Editing a nanobody against a TusA family sulfurtransferase

The target was a sulfurtransferase TusA family protein from Halobacteria.

Target sequence: MSEHDPDVTVDSRGATCPGPLMDLIGTVKESEEGTVIDLLTGDSGSKNDVPDWLDEAGHEHLGTVQADDHWRISIRV

Starting nanobody, numbered sequentially along the chain: EVQLLESGGGEVQPGGSLRLSCAASGFTVSGKDMSWYRQAPGKQREWVSVIIEGDFPIYAESVKGRFTISRDNAKNTLYLQMSSLRAEDTAVYYCAKSDDVYSARHPEEVEYWGQGTLVTVKP

Predicted structure:
Amino acid sequence: MSEHDPDVTVDSRGATCPGPLMDLIGTVKESEEGTVIDLLTGDSGSKNDVPDWLDEAGHEHLGTVQADDHWRISIRV
Amino acid sequence: EVQLLESGGGEVQPGGSLRLSCAASGFTVSGKDMSWYRQAPGKQREWVSVIIEGDFPIYAESVKGRFTISRDNAKNTLYLQMSSLRAEDTAVYYCAKSDDVYSARHPEEVEYWGQGTLVTVKP
Repeated sequence: MSEHDPDVTVDSRGATCPGPLMDLIGTVKESEEGTVIDLLTGDSGSKNDVPDWLDEAGHEHLGTVQADDHWRISIRV
Repeated sequence: EVQLLESGGGEVQPGGSLRLSCAASGFTVSGKDMSWYRQAPGKQREWVSVIIEGDFPIYAESVKGRFTISRDNAKNTLYLQMSSLRAEDTAVYYCAKSDDVYSARHPEEVEYWGQGTLVTVKP
């Protein structure tokens, strides 16, 4: 359950590891500090890897919500 | 002038290990998205790994857990440590420079390639 309105939604459902993480990284690099991004992924490997990258890169993990067939990971750049 | 020179390839038995090096000149590897690709005979060049800012590594699923990408910024050199090698890893390995992570996964977007170094895994 996200309490944030995203500025950008990255739809990577259908992609396998490491596609969703790489899509997020690319979008973050093109985004200004403070941008809120939702990443949609059905890949559990990518869902698990995203928080590790956020911590290393110094971005905020706002939350992860599980829908029926995917995860929505919300982050702030 | 950007140049990438790979080395460290050779023949190895299954389960063996090799470390590939890519000496870069004409730019600094620090802060760049640097990648390894490979091309087996008769196949398309495929992405293997990228290292991005913060020295964060990302791997193709087929090599995750067996290969380690790294760089030495003082020597301006990219590395690929390969272990638990299999026959399917036989290929010419290429170092690549990309401007972002999107380009790293899309070989048609790579601007600079090395000449490659051959890795042969023989049973």

All structures and binding outcomes described here were computed, and none was measured.

Trial 1 made the binder edits I52L and F56T, which probably impaired binding, according to the prediction. In the binder's CDR2 loop, I52 had rested against target I25, and F56 against target D52, W53 and E56. The variant could not be placed reliably on the target. Threonine offers much less surface than a phenyl ring, but either edit could have been responsible. The starting design remained the parent sequence.

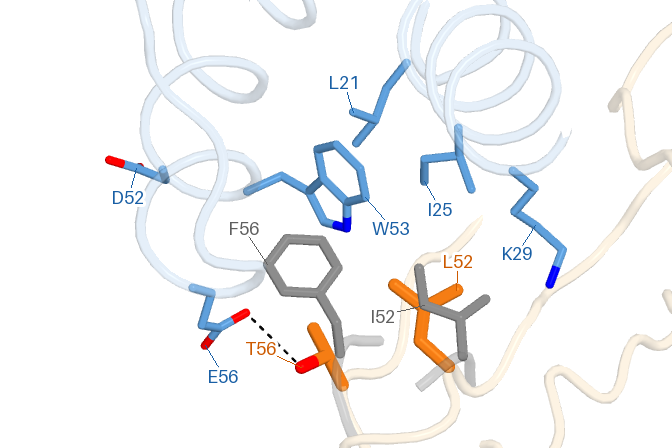
Binder edits I52L and F56T near target I25, D52, W53 and E56, with old side chains gray, new ones orange and target residues blue. In every panel, a dashed line is a polar contact in that particular model; some don't hold up in repeat predictions, and the text doesn't count them.

Trial 2 combined V50A and G54A, which weakened the predicted association relative to the parent sequence. Binder V50 had only grazed target M22, as binder G54 had target E56, and no dependable pose emerged afterward. Trimming valine may have removed support, or replacing glycine may have strained the loop. Both edits were dropped.

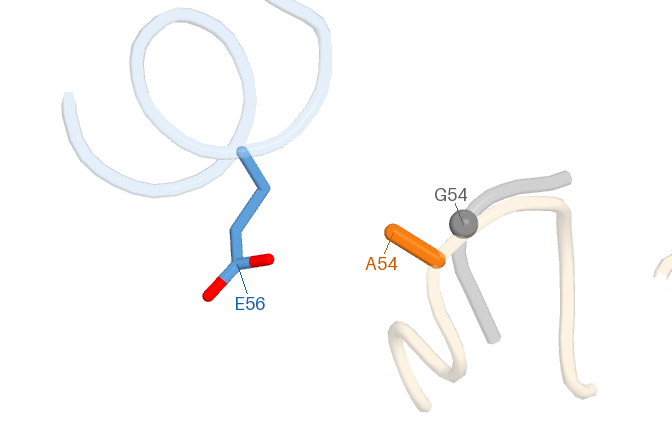
Binder edit G54A beside target E56.

Trial 3 introduced D99G and H106F in CDR3. As I read the prediction, the pair was a gain for binding. Neither position held a steady contact with the target before or after, so the contacts did not explain the result. Removing a charge and adding a nonpolar ring may have changed how the loop settled. Both edits entered the parent sequence.

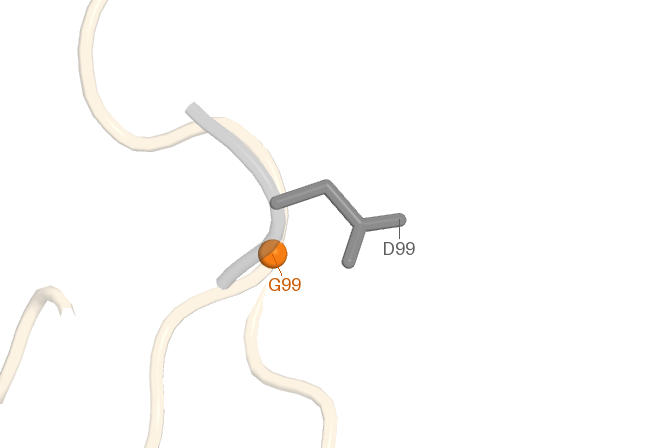
Binder edit D99G, with no target residue close enough to draw.

Trial 4 tested F56R, and predicted affinity was severely compromised. The binder's ring had lain against D52, W53 and E56 on a target helix, whereas the arginine variant found no reliable pose. A positive charge might look attractive beside two acids, but the result suggested that flat, nonpolar packing around the tryptophan mattered more. The edit was discarded.

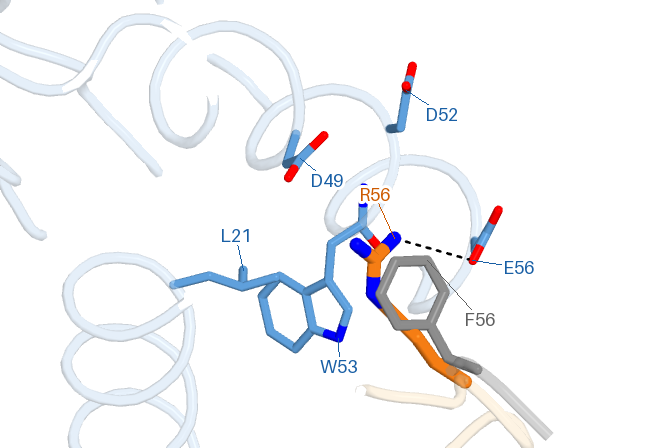
Binder edit F56R near target D49, D52, W53 and E56.

Trial 5 tried F56N, which the prediction suggested would impair binding greatly. The packing on target D52, W53 and E56 again gave way to an uncertain placement. Asparagine is small, polar and neutral, so arginine's charge could not be the whole story, and loss of the ring was the likelier common cause. Binder F56 stayed.

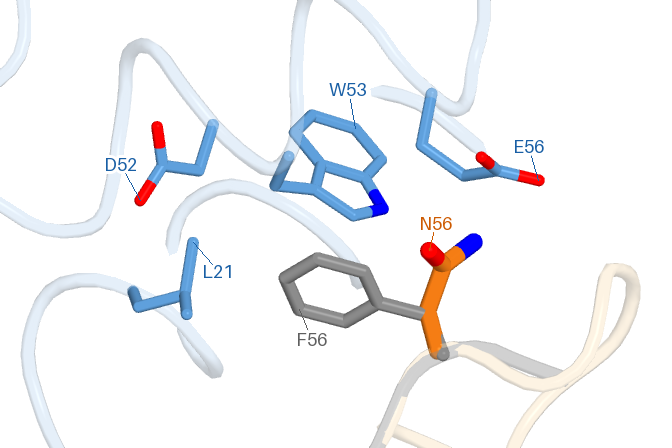
Binder edit F56N, laid onto the earlier design's pose, near target D52, W53 and E56.

Trial 6 paired F56R with Y59I. Relative to the parent sequence, the modelled association was far weaker. Binder Y59 had only brushed target P18, and the variant had no trustworthy pose from which to read new contacts. F56R alone had already caused a large loss, so the trial showed only that Y59I did not rescue it. Neither was kept.

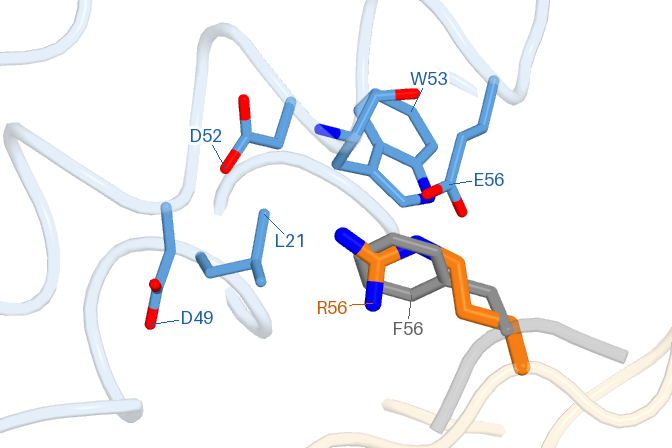
Binder edit F56R with target L21, D52, W53 and E56.

Trial 7 made Y102F and R105L, which I took from the prediction to be a loss for binding. Binder Y102 had packed against target G26 and K29, while F102 merely skimmed target D23. Binder position 105 moved from target M22 to P18. The tyrosine hydroxyl may have helped to orient its ring, although the two edits were not separated. The parent sequence stood.

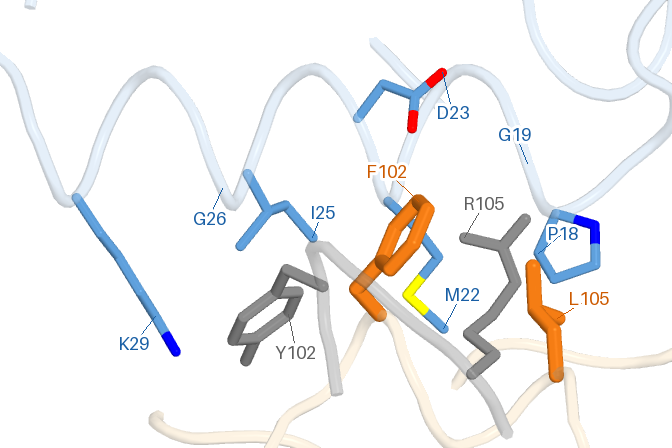
Binder edits Y102F and R105L near target P18, M22, D23, G26 and K29.

Trial 8 combined F56Y and R105W, and computed affinity was compromised. Binder Y56 kept target W53 and E56 but lost D52. Binder W105 covered target P18 and G19 as well as the M22 that arginine had touched, while binder I58 lost its packing on M22. The wider reach of tryptophan thus came with losses elsewhere, and the pair was set aside.

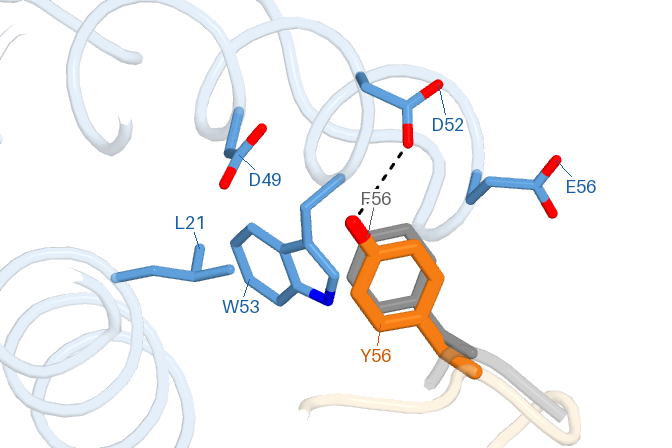
Binder edit F56Y near target D52, W53 and E56.

Trial 9 introduced V50Y and F56K, which probably impaired binding severely, going by the prediction. No credible pose replaced the light touch of binder V50 on target M22 and the packing of binder F56 around target W53. Lysine fitted the pattern of other nonaromatic replacements, though a bulky tyrosine at 50 may also have crowded the interface. Both were rejected.

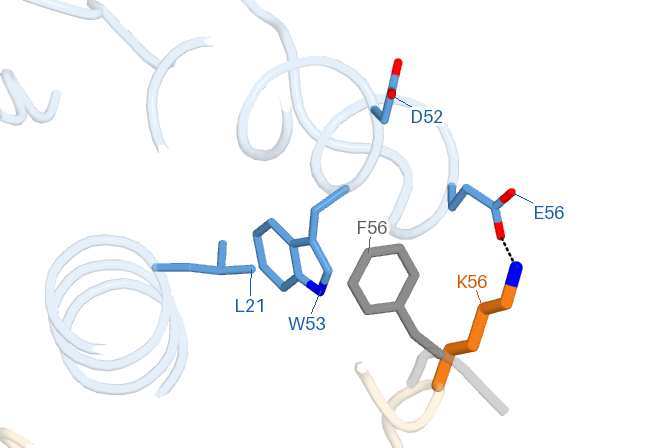
Binder edit F56K near target D52, W53 and E56.

Trial 10 tested Y59F, which left the predicted association about where it was in the parent sequence. Both rings made only glancing contact with target P18, suggesting that the binder's hydroxyl contributed little here. With nothing gained, Y59 was retained.

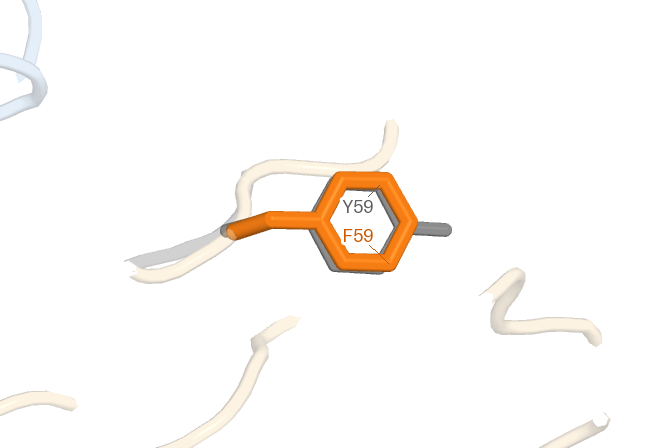
Binder edit Y59F, with no target residue near enough to draw.

Trial 11 tried Y59W, and as I saw it, this was a loss for predicted binding. Tryptophan brushed target P18 just as tyrosine had, so the contacts offered no explanation. The larger ring may have fitted less comfortably within the nanobody itself. It was not carried forward.

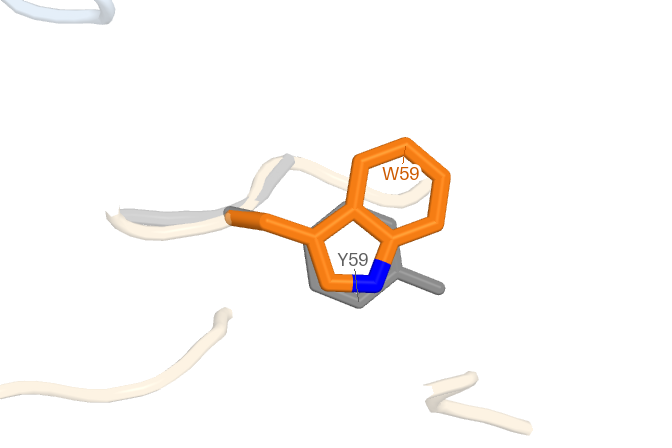
Binder edit Y59W, with no target residue within drawing distance.

Trial 12 paired F56N with Y59N, leaving predicted affinity badly compromised. The binder gave up one ring that lay on target D52, W53 and E56 and another that grazed target P18, and its placement became uncertain. F56N alone had been very costly, so little could be learned about Y59N. The parent sequence was unchanged.

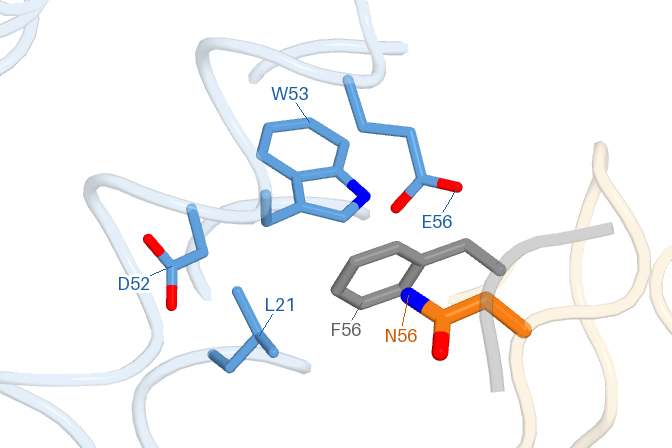
Binder edit F56N with target L21, D52, W53 and E56.

Trial 13 made P107E in CDR3, which was predicted to improve binding greatly. Neither proline nor glutamate touched the target steadily, but the pose shifted. Binder W47 gained packing on target C17, binder E53 formed a salt bridge with target K29, and binder A104 settled against target G19. Binder I58 and R105 both lost their packing on target M22. Proline restricts the backbone, so replacing it may have let the loop, and with it the whole binder, sit differently. P107E joined the parent sequence.

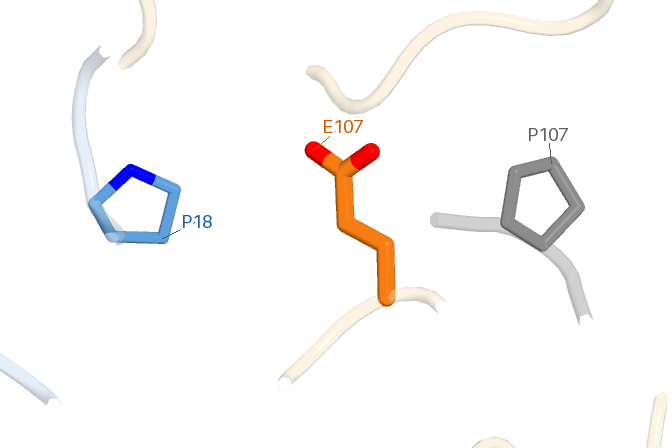
Binder edit P107E near target P18, with the old binder laid onto the new pose.

Trial 14 combined S103V and A104R, which weakened the computed association relative to the new parent sequence. Binder S103 had lightly touched target G19, M22 and D23, whereas valine made no steady contact. Binder A104 had packed against G19 and made a backbone hydrogen bond to D23, which arginine only grazed. Binder V50 and I52 gained packing on target P18 and M22 respectively, but binder Y102 lost target I25 and K29. Small residues may be what let this loop approach the helix closely. Both edits were dropped.

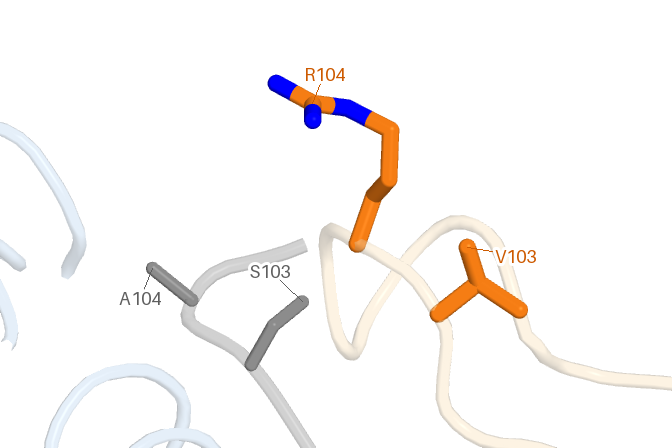
Binder edits S103V and A104R, with the old binder laid onto the new pose and no target residue close enough to draw.

Trial 15 tested I52V, which I read as a non-event for predicted binding. Binder I52 had skimmed target M22, I25 and W53. Valine packed against M22, and binder Y102 gained target G26. The position apparently tolerated a slightly smaller branched, nonpolar side chain, but the parent sequence kept isoleucine.

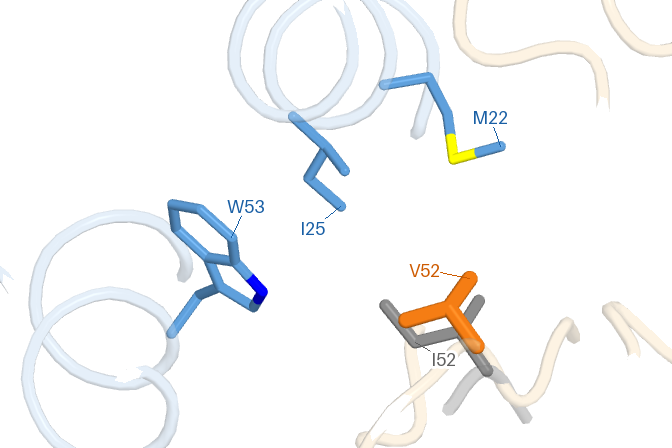
Binder edit I52V near target M22, I25 and W53.

Trial 16 introduced K32A and Y102R, and modelled affinity was compromised. Binder position 32 had no steady contact in either form. Binder Y102 had lain across target M22, I25 and K29, while arginine reached target D23 and G26 and formed a salt bridge with target E30. The pose shifted, bringing binder W47 and I58 onto target M22 and binder I52 onto target I25. In exchange, binder W47 lost target C17, binder E53 lost its bridge to target K29, and binder F56 lost target D52. The new charge pair seemingly did not repay the rearrangement, and neither edit was kept.

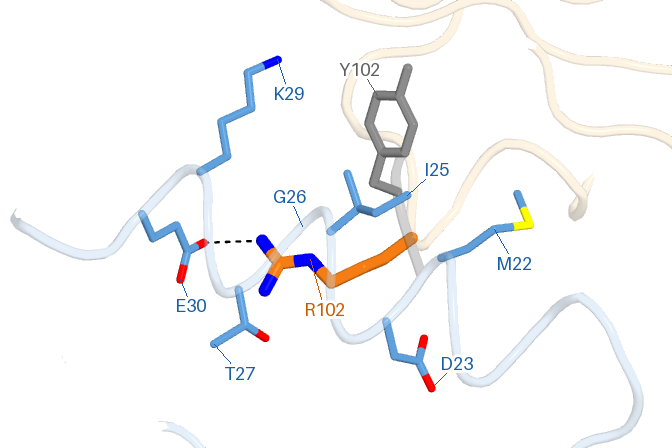
Binder edit Y102R near target M22, D23, I25, G26, K29 and E30.

Trial 17 made G31N and D33I in CDR1, which probably improved binding, as computed. Binder position 31 made no steady contact before or after. Binder D33 had formed a salt bridge with target K29 in the starting design but by now had no steady partner. Isoleucine there packed against target M22, while binder I52 gained packing on M22 and binder V50 on target P18. Replacing an idle charge with a nonpolar group beside methionine was a plausible reason, though D33I was not tested alone. Both edits entered the parent sequence.

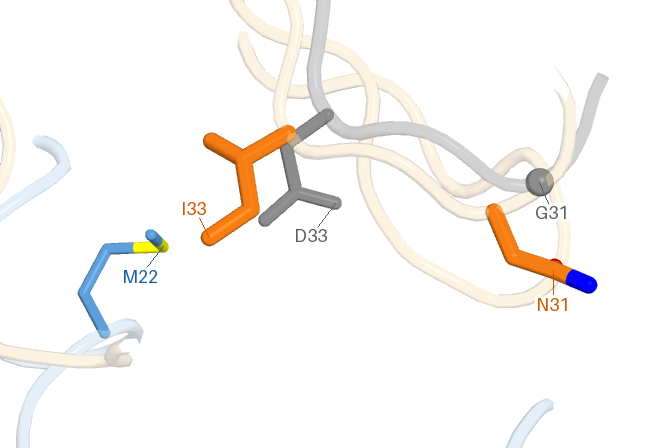
Binder edits G31N and D33I with target M22.

Trial 18 tried I52Q. Relative to the parent sequence, it greatly weakened the predicted association. Binder I52 had rested on target M22, and the glutamine variant could not be positioned with confidence. Since valine had been tolerated earlier, the likely difficulty was a longer, polar side chain in a nonpolar patch. The edit was discarded.

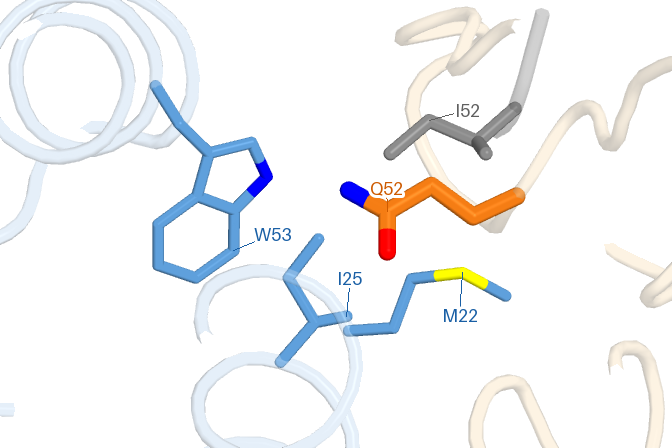
Binder edit I52Q near target M22, I25 and W53.

The best design overall came from trial 17 and carried G31N, D33I, D99G, H106F and P107E. It was predicted to bind far better than the start, and its interface was modelled with confidence.

Final sequence: EVQLLESGGGEVQPGGSLRLSCAASGFTVSNKIMSWYRQAPGKQREWVSVIIEGDFPIYAESVKGRFTISRDNAKNTLYLQMSSLRAEDTAVYYCAKSGDVYSARFEEEVEYWGQGTLVTVKP

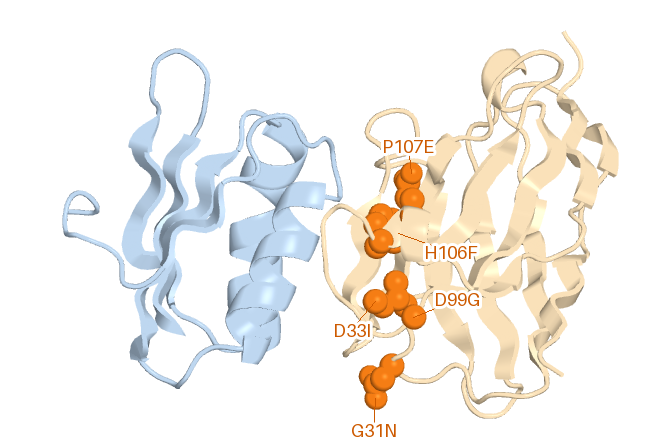
The whole final complex, with the target pale blue, the binder pale orange and side chains that differ from the start as orange spheres.

The predictions favored a binder that covered the target's nonpolar patch around P18 and M22 with hydrophobic side chains. Binder I33 and I52 met target M22, with valine an acceptable substitute at 52. Binder W47, V50, I58 and F106 gathered around target P18, with W47 also reaching target C17, I58 target L21, and F106 target M22. Two binder rings lay along the target's helices: F56 on D52, W53 and E56, and Y102 on M22, I25 and K29. Binder E53 and K64 supplied opposite charges to target K29 and D49, while the small binder A104 sat against target G19 and offered its backbone to target D23.

The predictions also favored glutamate over proline at binder position 107, although neither contacted the target steadily. They most strongly disfavored replacing binder F56 with asparagine or a basic residue, or putting glutamine at 52. Tryptophan at 59 was also unfavorable, as were the paired edits that replaced Y102 or enlarged positions 103 and 104. On this target, they generally preferred keeping a well-seated ring to trading it for a possible salt bridge.